# Side-chain replacements in a nanobody modelled against a 2Fe-2S ferredoxin domain

The target was a 2Fe-2S ferredoxin-type domain-containing protein from Actinomycetes, and the binder was a 113-residue nanobody (VHH).

Target sequence: MAKITYVVPENGTERTVEFAEGDDVMTVAVNNDVPGIEGECGGEMNCGTCHVWVGEKWYGSFGEPDWDEGVMLDIVDRAPTSRLGCQLKLCGAHDGIVVTVATGEASS

Starting nanobody: QVQLQESGGGLVQPGGSLRLSCAASGTIKLILLMGWYRQAPGKERELVASINYKGRIRYAESVEGRFTISRDNVKNTLYLQMNSLKPEDTAMYYCRDFINHSWGQGTQVTVSS

Computed backbone of the complex, before any changes:
């Protein structure tokens, strides 16, 4: 089973969990109680509680944010590698992916 | 791939000071979040301090007031000024790039009379 690692800067820890083809980064995090990622809006991009940073290795493996994602990213203090986890669909090629929880870290 | 190299560790007496540096290479992009961890003998690696690209800082309670983290965004270089060092600060200190998930090889800090 393919695995994703969530880096949690708030406490300096990591959480590595399994994912299935077609899962998104937010849903996997919520189902595994990853700190700082909450799916309160159910993936509707209304709340920004799934903000993650995707490093150089993995960023290009996803499509660019569409207009709606971009609007919400601007609200959550968008940085160059910012994505909303609910928009990041995982597949087998993503086995070993690492993302960083940005919720609470992107604000000043 | 991002590569991190620490320097500045050494042997100091209690009450002394050291300044650690961490140079990042392998990227020209700004690293959004960096930090220092340490691992003392017999203990788990722990977060000491972190600083984001806008200057937001976190410190572990055990070092707040004694350690100062800073960074140079142009050079992608991270610093840790350690003052009022105690024997319990003895550890291997590691630099981390939280975004690209890179670790340095570590620099030893030993506080002993």

The target site combined strand residues, including V7, E14, W53, V98 and T100, with loops bearing P9, E10, E56, D77 to T81 and G104 to S107. Numbering is sequential along each chain rather than by antibody convention. All structures and binding outcomes were computational estimates, and none was measured. Each variant was built on and compared with the current lead, initially the starting nanobody.

## The acidic rim and the surface around target W53

The R58I variant's affinity was estimated to be lower than that of the current lead. Binder R58, in CDR2, had packed against target E10 and formed a salt bridge with target E105. The variant had no reliable pose, plausibly because isoleucine offers these acidic residues no opposing charge.

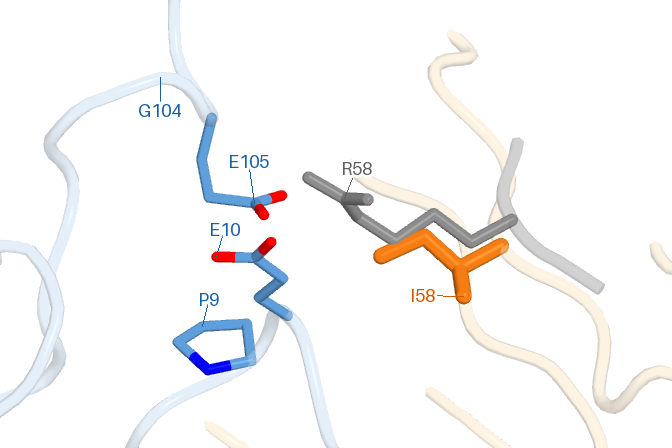
R58I beside target P9, E10, G104 and E105, with the old side chain gray, the new one orange and target residues blue. These views use one predicted model apiece and draw its polar contacts as dashes; the description keeps to bonds found in a majority of the models.

The L32I/R58I/F98P/H101N replacements compromised predicted affinity. Binder L32 had rested on target W53 and A79, and binder H101 on target V7 and V98. Binder F98 had touched target P9 and made a backbone hydrogen bond to target T100. No pose could be assigned, and R58I, already unfavorable alone, may have been enough to explain the loss.

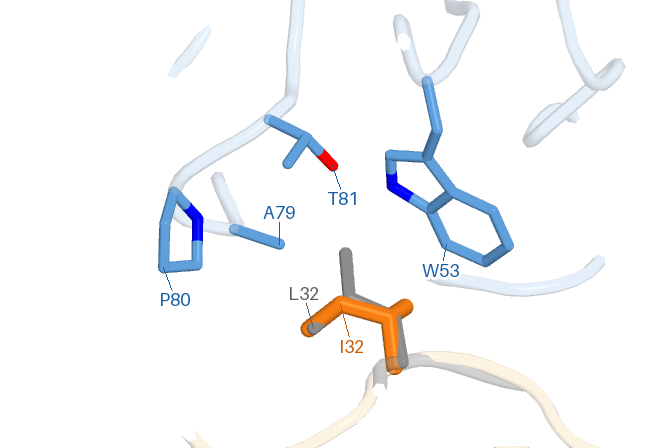
L32I near target W53, A79, P80 and T81.

With T27V/Y53H/R96K/I99L, modelled affinity fell. Binder T27 had hydrogen-bonded to target E56, and binder R96 had formed a salt bridge with target E14. Binder Y53 had lain against target A79, and binder I99 against target W53 and T100. Valine lacks threonine's hydroxyl and lysine is shorter than arginine, but the uncertain pose singled out no cause.

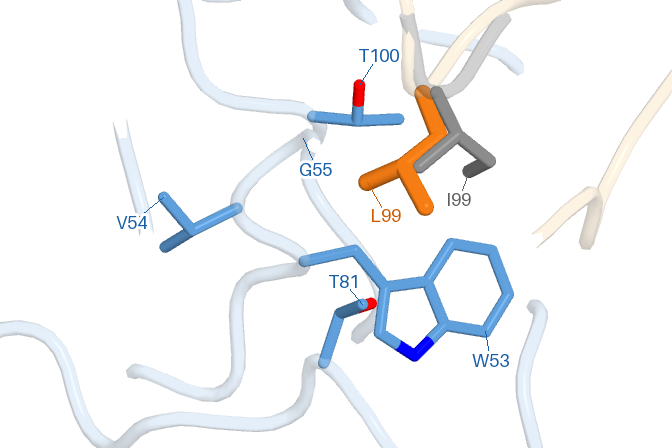
I99L near target W53, V54 and T100, with the variant laid onto the earlier design's pose.

The L32T variant was estimated to bind less tightly than the current lead. Its placement on the target was unresolved. In this CDR1 sequence, a smaller, polar side chain may have covered target W53 and A79 less well than leucine.

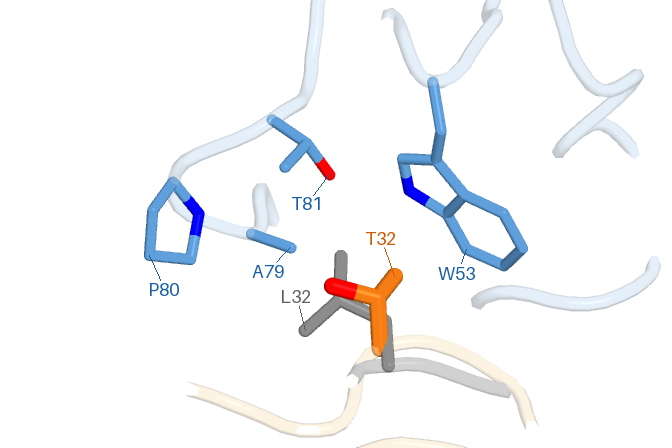
L32T beside target W53, A79, P80 and T81.

The L30F replacement weakened predicted binding. Binder L30, in CDR1, had made no consistent target contact, and phenylalanine gave no dependable pose, so contacts did not explain the result.

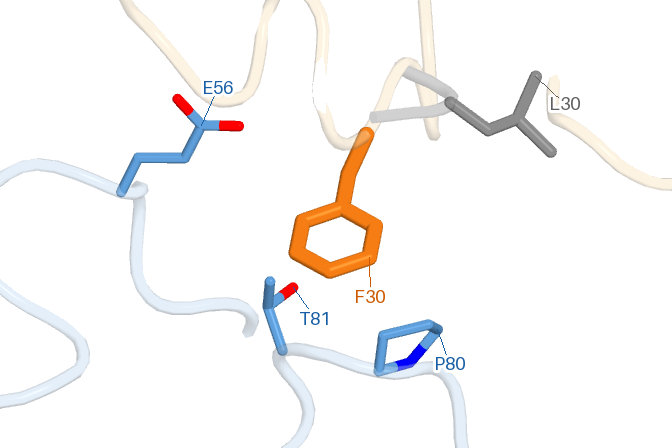
L30F near target E56, P80 and T81.

## CDR3 and the target strands

With H101S, expected affinity dropped. The histidine ring had lain against target V7 and V98, a nonpolar patch that serine was perhaps too small to cover. The complex could not be modelled with confidence.

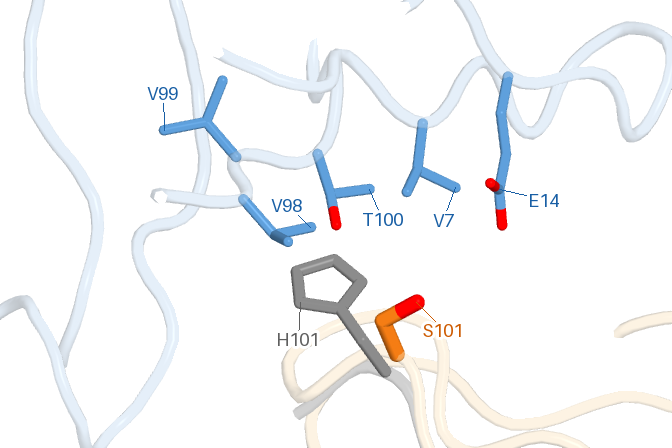
H101S near target V7, E14, V98 and T100.

The I99V variant's affinity was estimated to be close to that of the current lead, which was retained. Valine kept isoleucine's packing on target W53 and T100, although binder H101 lost contact with target V7. The shorter β-branched side chain apparently sufficed.

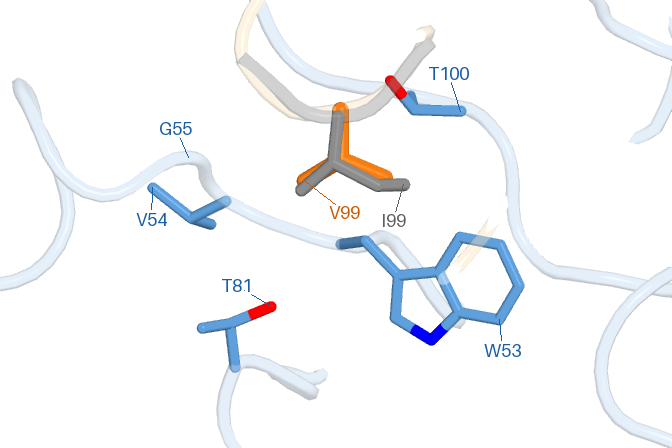
I99V beside target W53, V54, T81 and T100.

The L33V/N100Q/H101R replacements reduced predicted affinity, and no clear pose emerged. Binder L33 had packed on target P9 and W53, and binder N100 had hydrogen-bonded to the backbone of target E56. The variant altered both side-chain lengths and introduced a charge where binder H101 had met target V7 and V98. Any of these changes could have contributed.

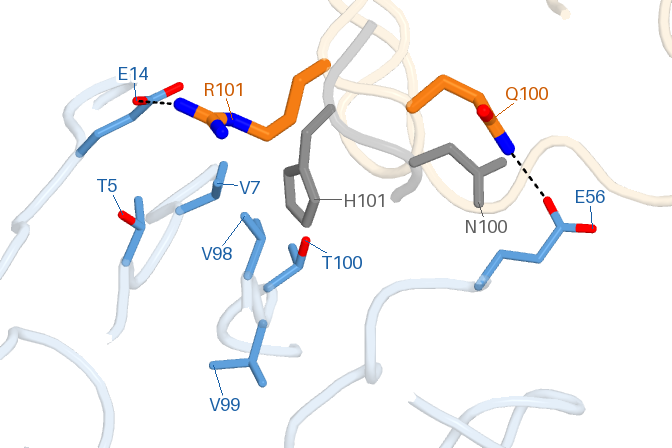
H101R and N100Q near target V7, E14, E56 and V98.

With L32F/R96I/F98D, computed affinity declined, and the binding geometry was undetermined. Isoleucine could not maintain binder R96's salt bridge to target E14. Aspartate replaced a ring that had touched nonpolar target P9, and phenylalanine added bulk where leucine had met target W53. These effects were not separable.

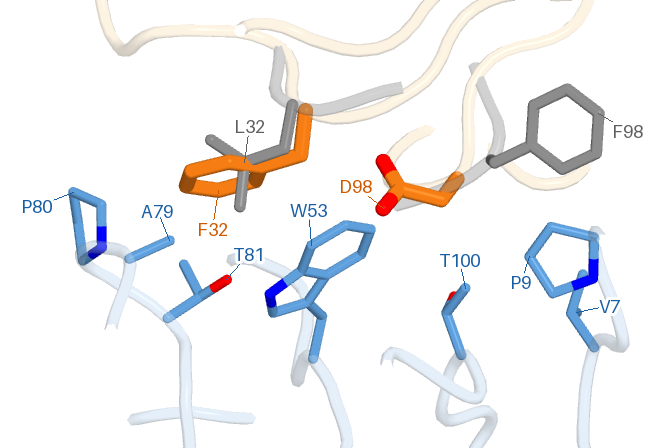
L32F and F98D near target V7, P9, W53 and A79, with the variant laid onto the earlier design's pose.

The L32E/F98V/N100T variant's estimated affinity was below that of the current lead. Glutamate put a charge at a position facing target W53 and A79, valine removed the ring beside target P9, and threonine replaced the amide that had bonded to target E56. Without a trustworthy pose, an unfavorable charge at binder position 32 was only one possible explanation.

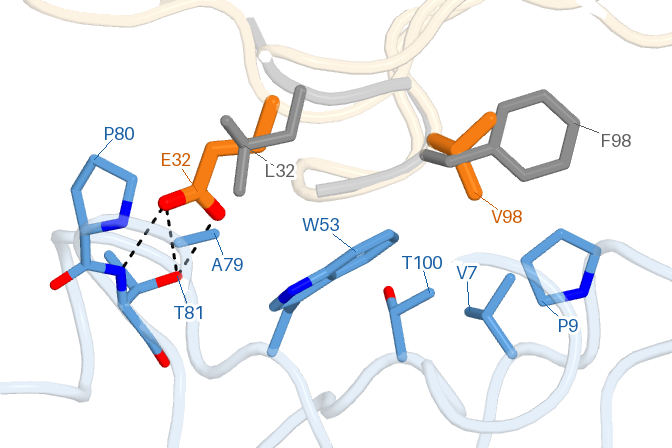
L32E and F98V near target V7, P9, W53 and A79.

## The CDR loops and the edges of the site

The Y53L replacement spared predicted affinity, and the lead was unchanged. Binder Y53 had packed on target A79, whereas leucine made no persistent contact. That packing therefore seemed dispensable in this background.

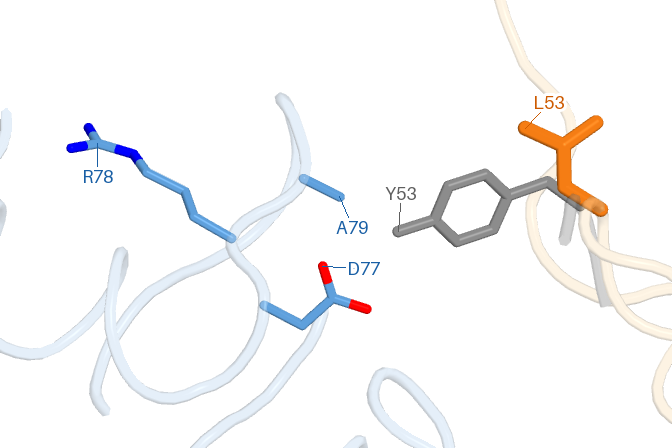
Y53L beside target D77, R78 and A79.

With K29S/F98V/H101N, modelled affinity stayed about where it was, and the variant was not carried forward. Binder S29 lost lysine's contact with target E56, and binder N101 only grazed target V98. Binder V98 packed on target V7, giving up phenylalanine's contacts with target P9 and T100.

Elsewhere, binder L33 left target W53, and framework Y37 left target G12. Gains in CDR2 may have compensated: binder N52 hydrogen-bonded to target E105, binder Y53 reached target W53, and binder K54 bonded to the backbone of target A106.

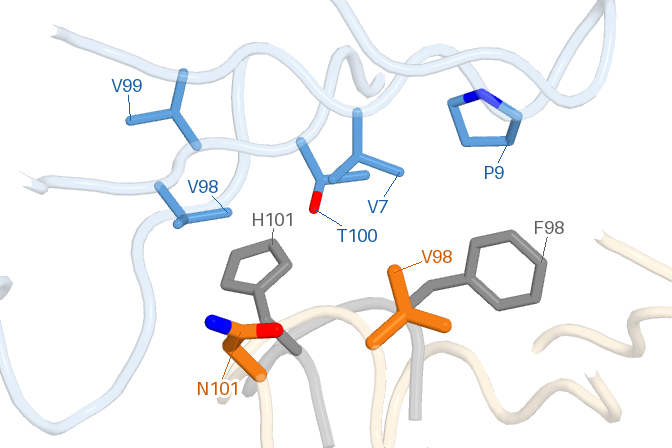
F98V and H101N near target V7, P9, V98 and T100.

The I28D/I57R/I99V variant's affinity was estimated to exceed that of the current lead, and it became the new lead. Binder positions 28 and 57 made no stable target contact before or after, while binder V99 kept target W53 but lost target T100. Binder N52 gained a hydrogen bond to the backbone of target S107, and binder K54 reached target S108. Because I99V alone had been neutral, the two charged replacements probably contributed indirectly, perhaps by influencing loop conformation.

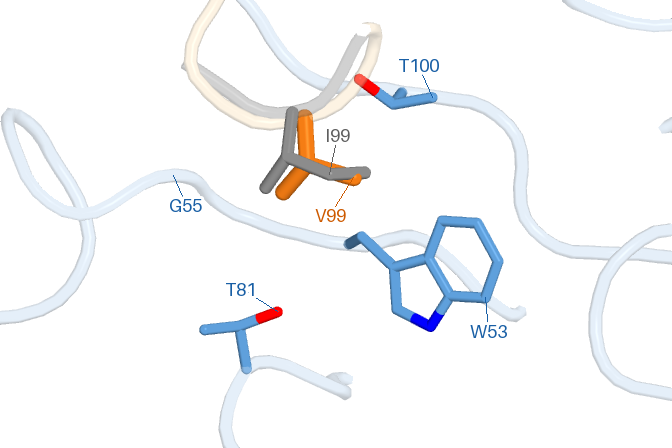
I99V beside target W53, G55, T81 and T100.

The N52H replacement compromised predicted affinity. Asparagine had hydrogen-bonded to the backbones of target E105 and S107. Histidine kept only the E105 bond, while packing on target W53, E105 and A106. Binder R96 gained contact with target V7, and binder K54 lost target S108. The added packing did not translate into a benefit, suggesting that a compact amide suited this loop better than a ring.

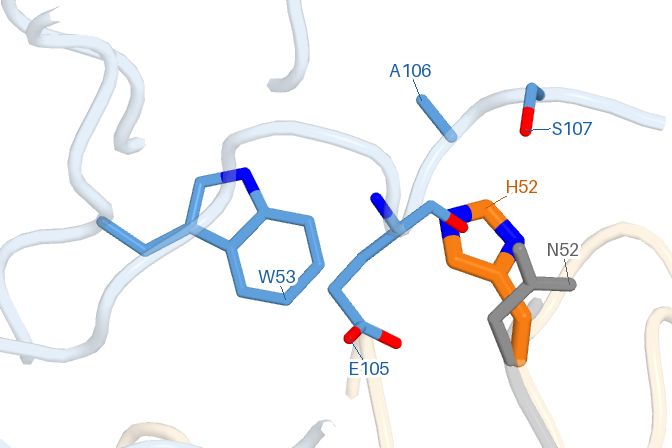
N52H near target W53, E105, A106 and S107.

With T27S/L30F/L32T/H101N, modelled affinity rose, and this variant became the lead. Binder F30 packed on target A79 and P80, where leucine had made no lasting contact. Binder T32 left target A79 but stayed on target W53 and hydrogen-bonded to target T81. Binder S27 lost the bond to target E56, and binder N101 retained target V98 but not V7.

Binder L47, K54 and R58 gained packing on target N11, D77 and E105, respectively. The contacts with target S107 and S108 disappeared, as did that between binder F98 and target P9. L30F and L32T had each been unfavorable alone in the starting nanobody. Together they may have been complementary, with the ring taking over target A79 from the shortened residue 32, although the accompanying replacements and the changed lead could also have mattered.

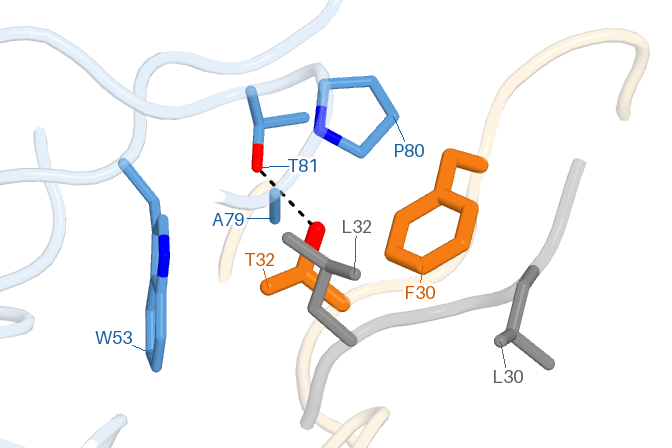
L32T and L30F beside target W53, A79, P80 and T81.

The F98V variant was estimated to bind more tightly than the current lead and replaced it. Phenylalanine by then packed on target V7, as did valine. Binder K54 gained contact with target A106 and binder R58 with target P9, while framework Y37 and L47 lost target G12 and N11, respectively. The smaller side chain may have let CDR2 settle closer, consistent with the CDR2 gains in K29S/F98V/H101N.

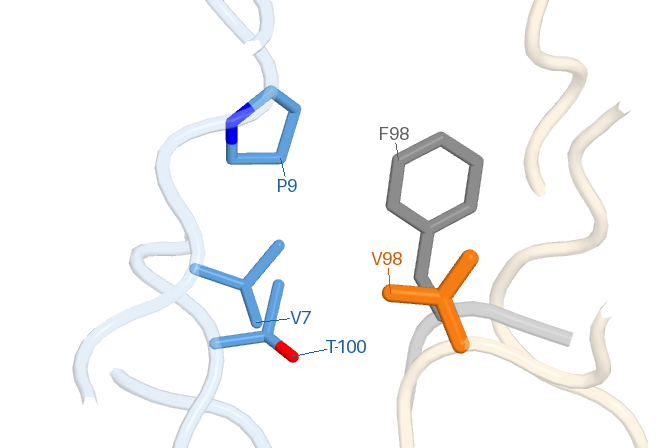
F98V near target V7, P9 and T100.

## The resulting interface

The best design carried T27S/I28D/L30F/L32T/I57R/F98V/I99V/H101N. Its predicted binding was far better than that of the starting nanobody, although the modelled interface was only moderately confident.

Final nanobody: QVQLQESGGGLVQPGGSLRLSCAASGSDKFITLMGWYRQAPGKERELVASINYKGRRRYAESVEGRFTISRDNVKNTLYLQMNSLKPEDTAMYYCRDVVNNSWGQGTQVTVSS

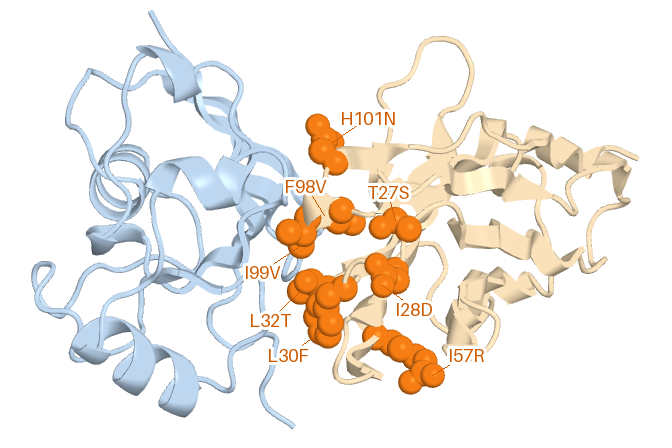
The whole final complex, with the target pale blue, the binder pale orange and side chains differing from the start as orange spheres.

The predictions favored a packed center surrounded by basic side chains. Binder T32, L33, Y53 and V99 covered target W53. An aromatic ring at binder position 30, against target P80, was favored alongside a threonine at 32 that bonded to target T81. Valine sufficed at binder position 99 and, in the last background, was preferred to phenylalanine at 98, against target V7.

At the rim, binder K29, K54, R58 and R96 paired with target E56, D77, E105 and E14, respectively, although only R58 was tested alone. The amides of binder N52 and N100 bonded to the backbones of target E105 and E56. The predictions argued against isoleucine at binder position 58, histidine at 52, serine at 101, and L30F or L32T made in isolation. Less certainly, they disfavored acidic side chains at binder positions 32 and 98, which faced largely nonpolar surfaces.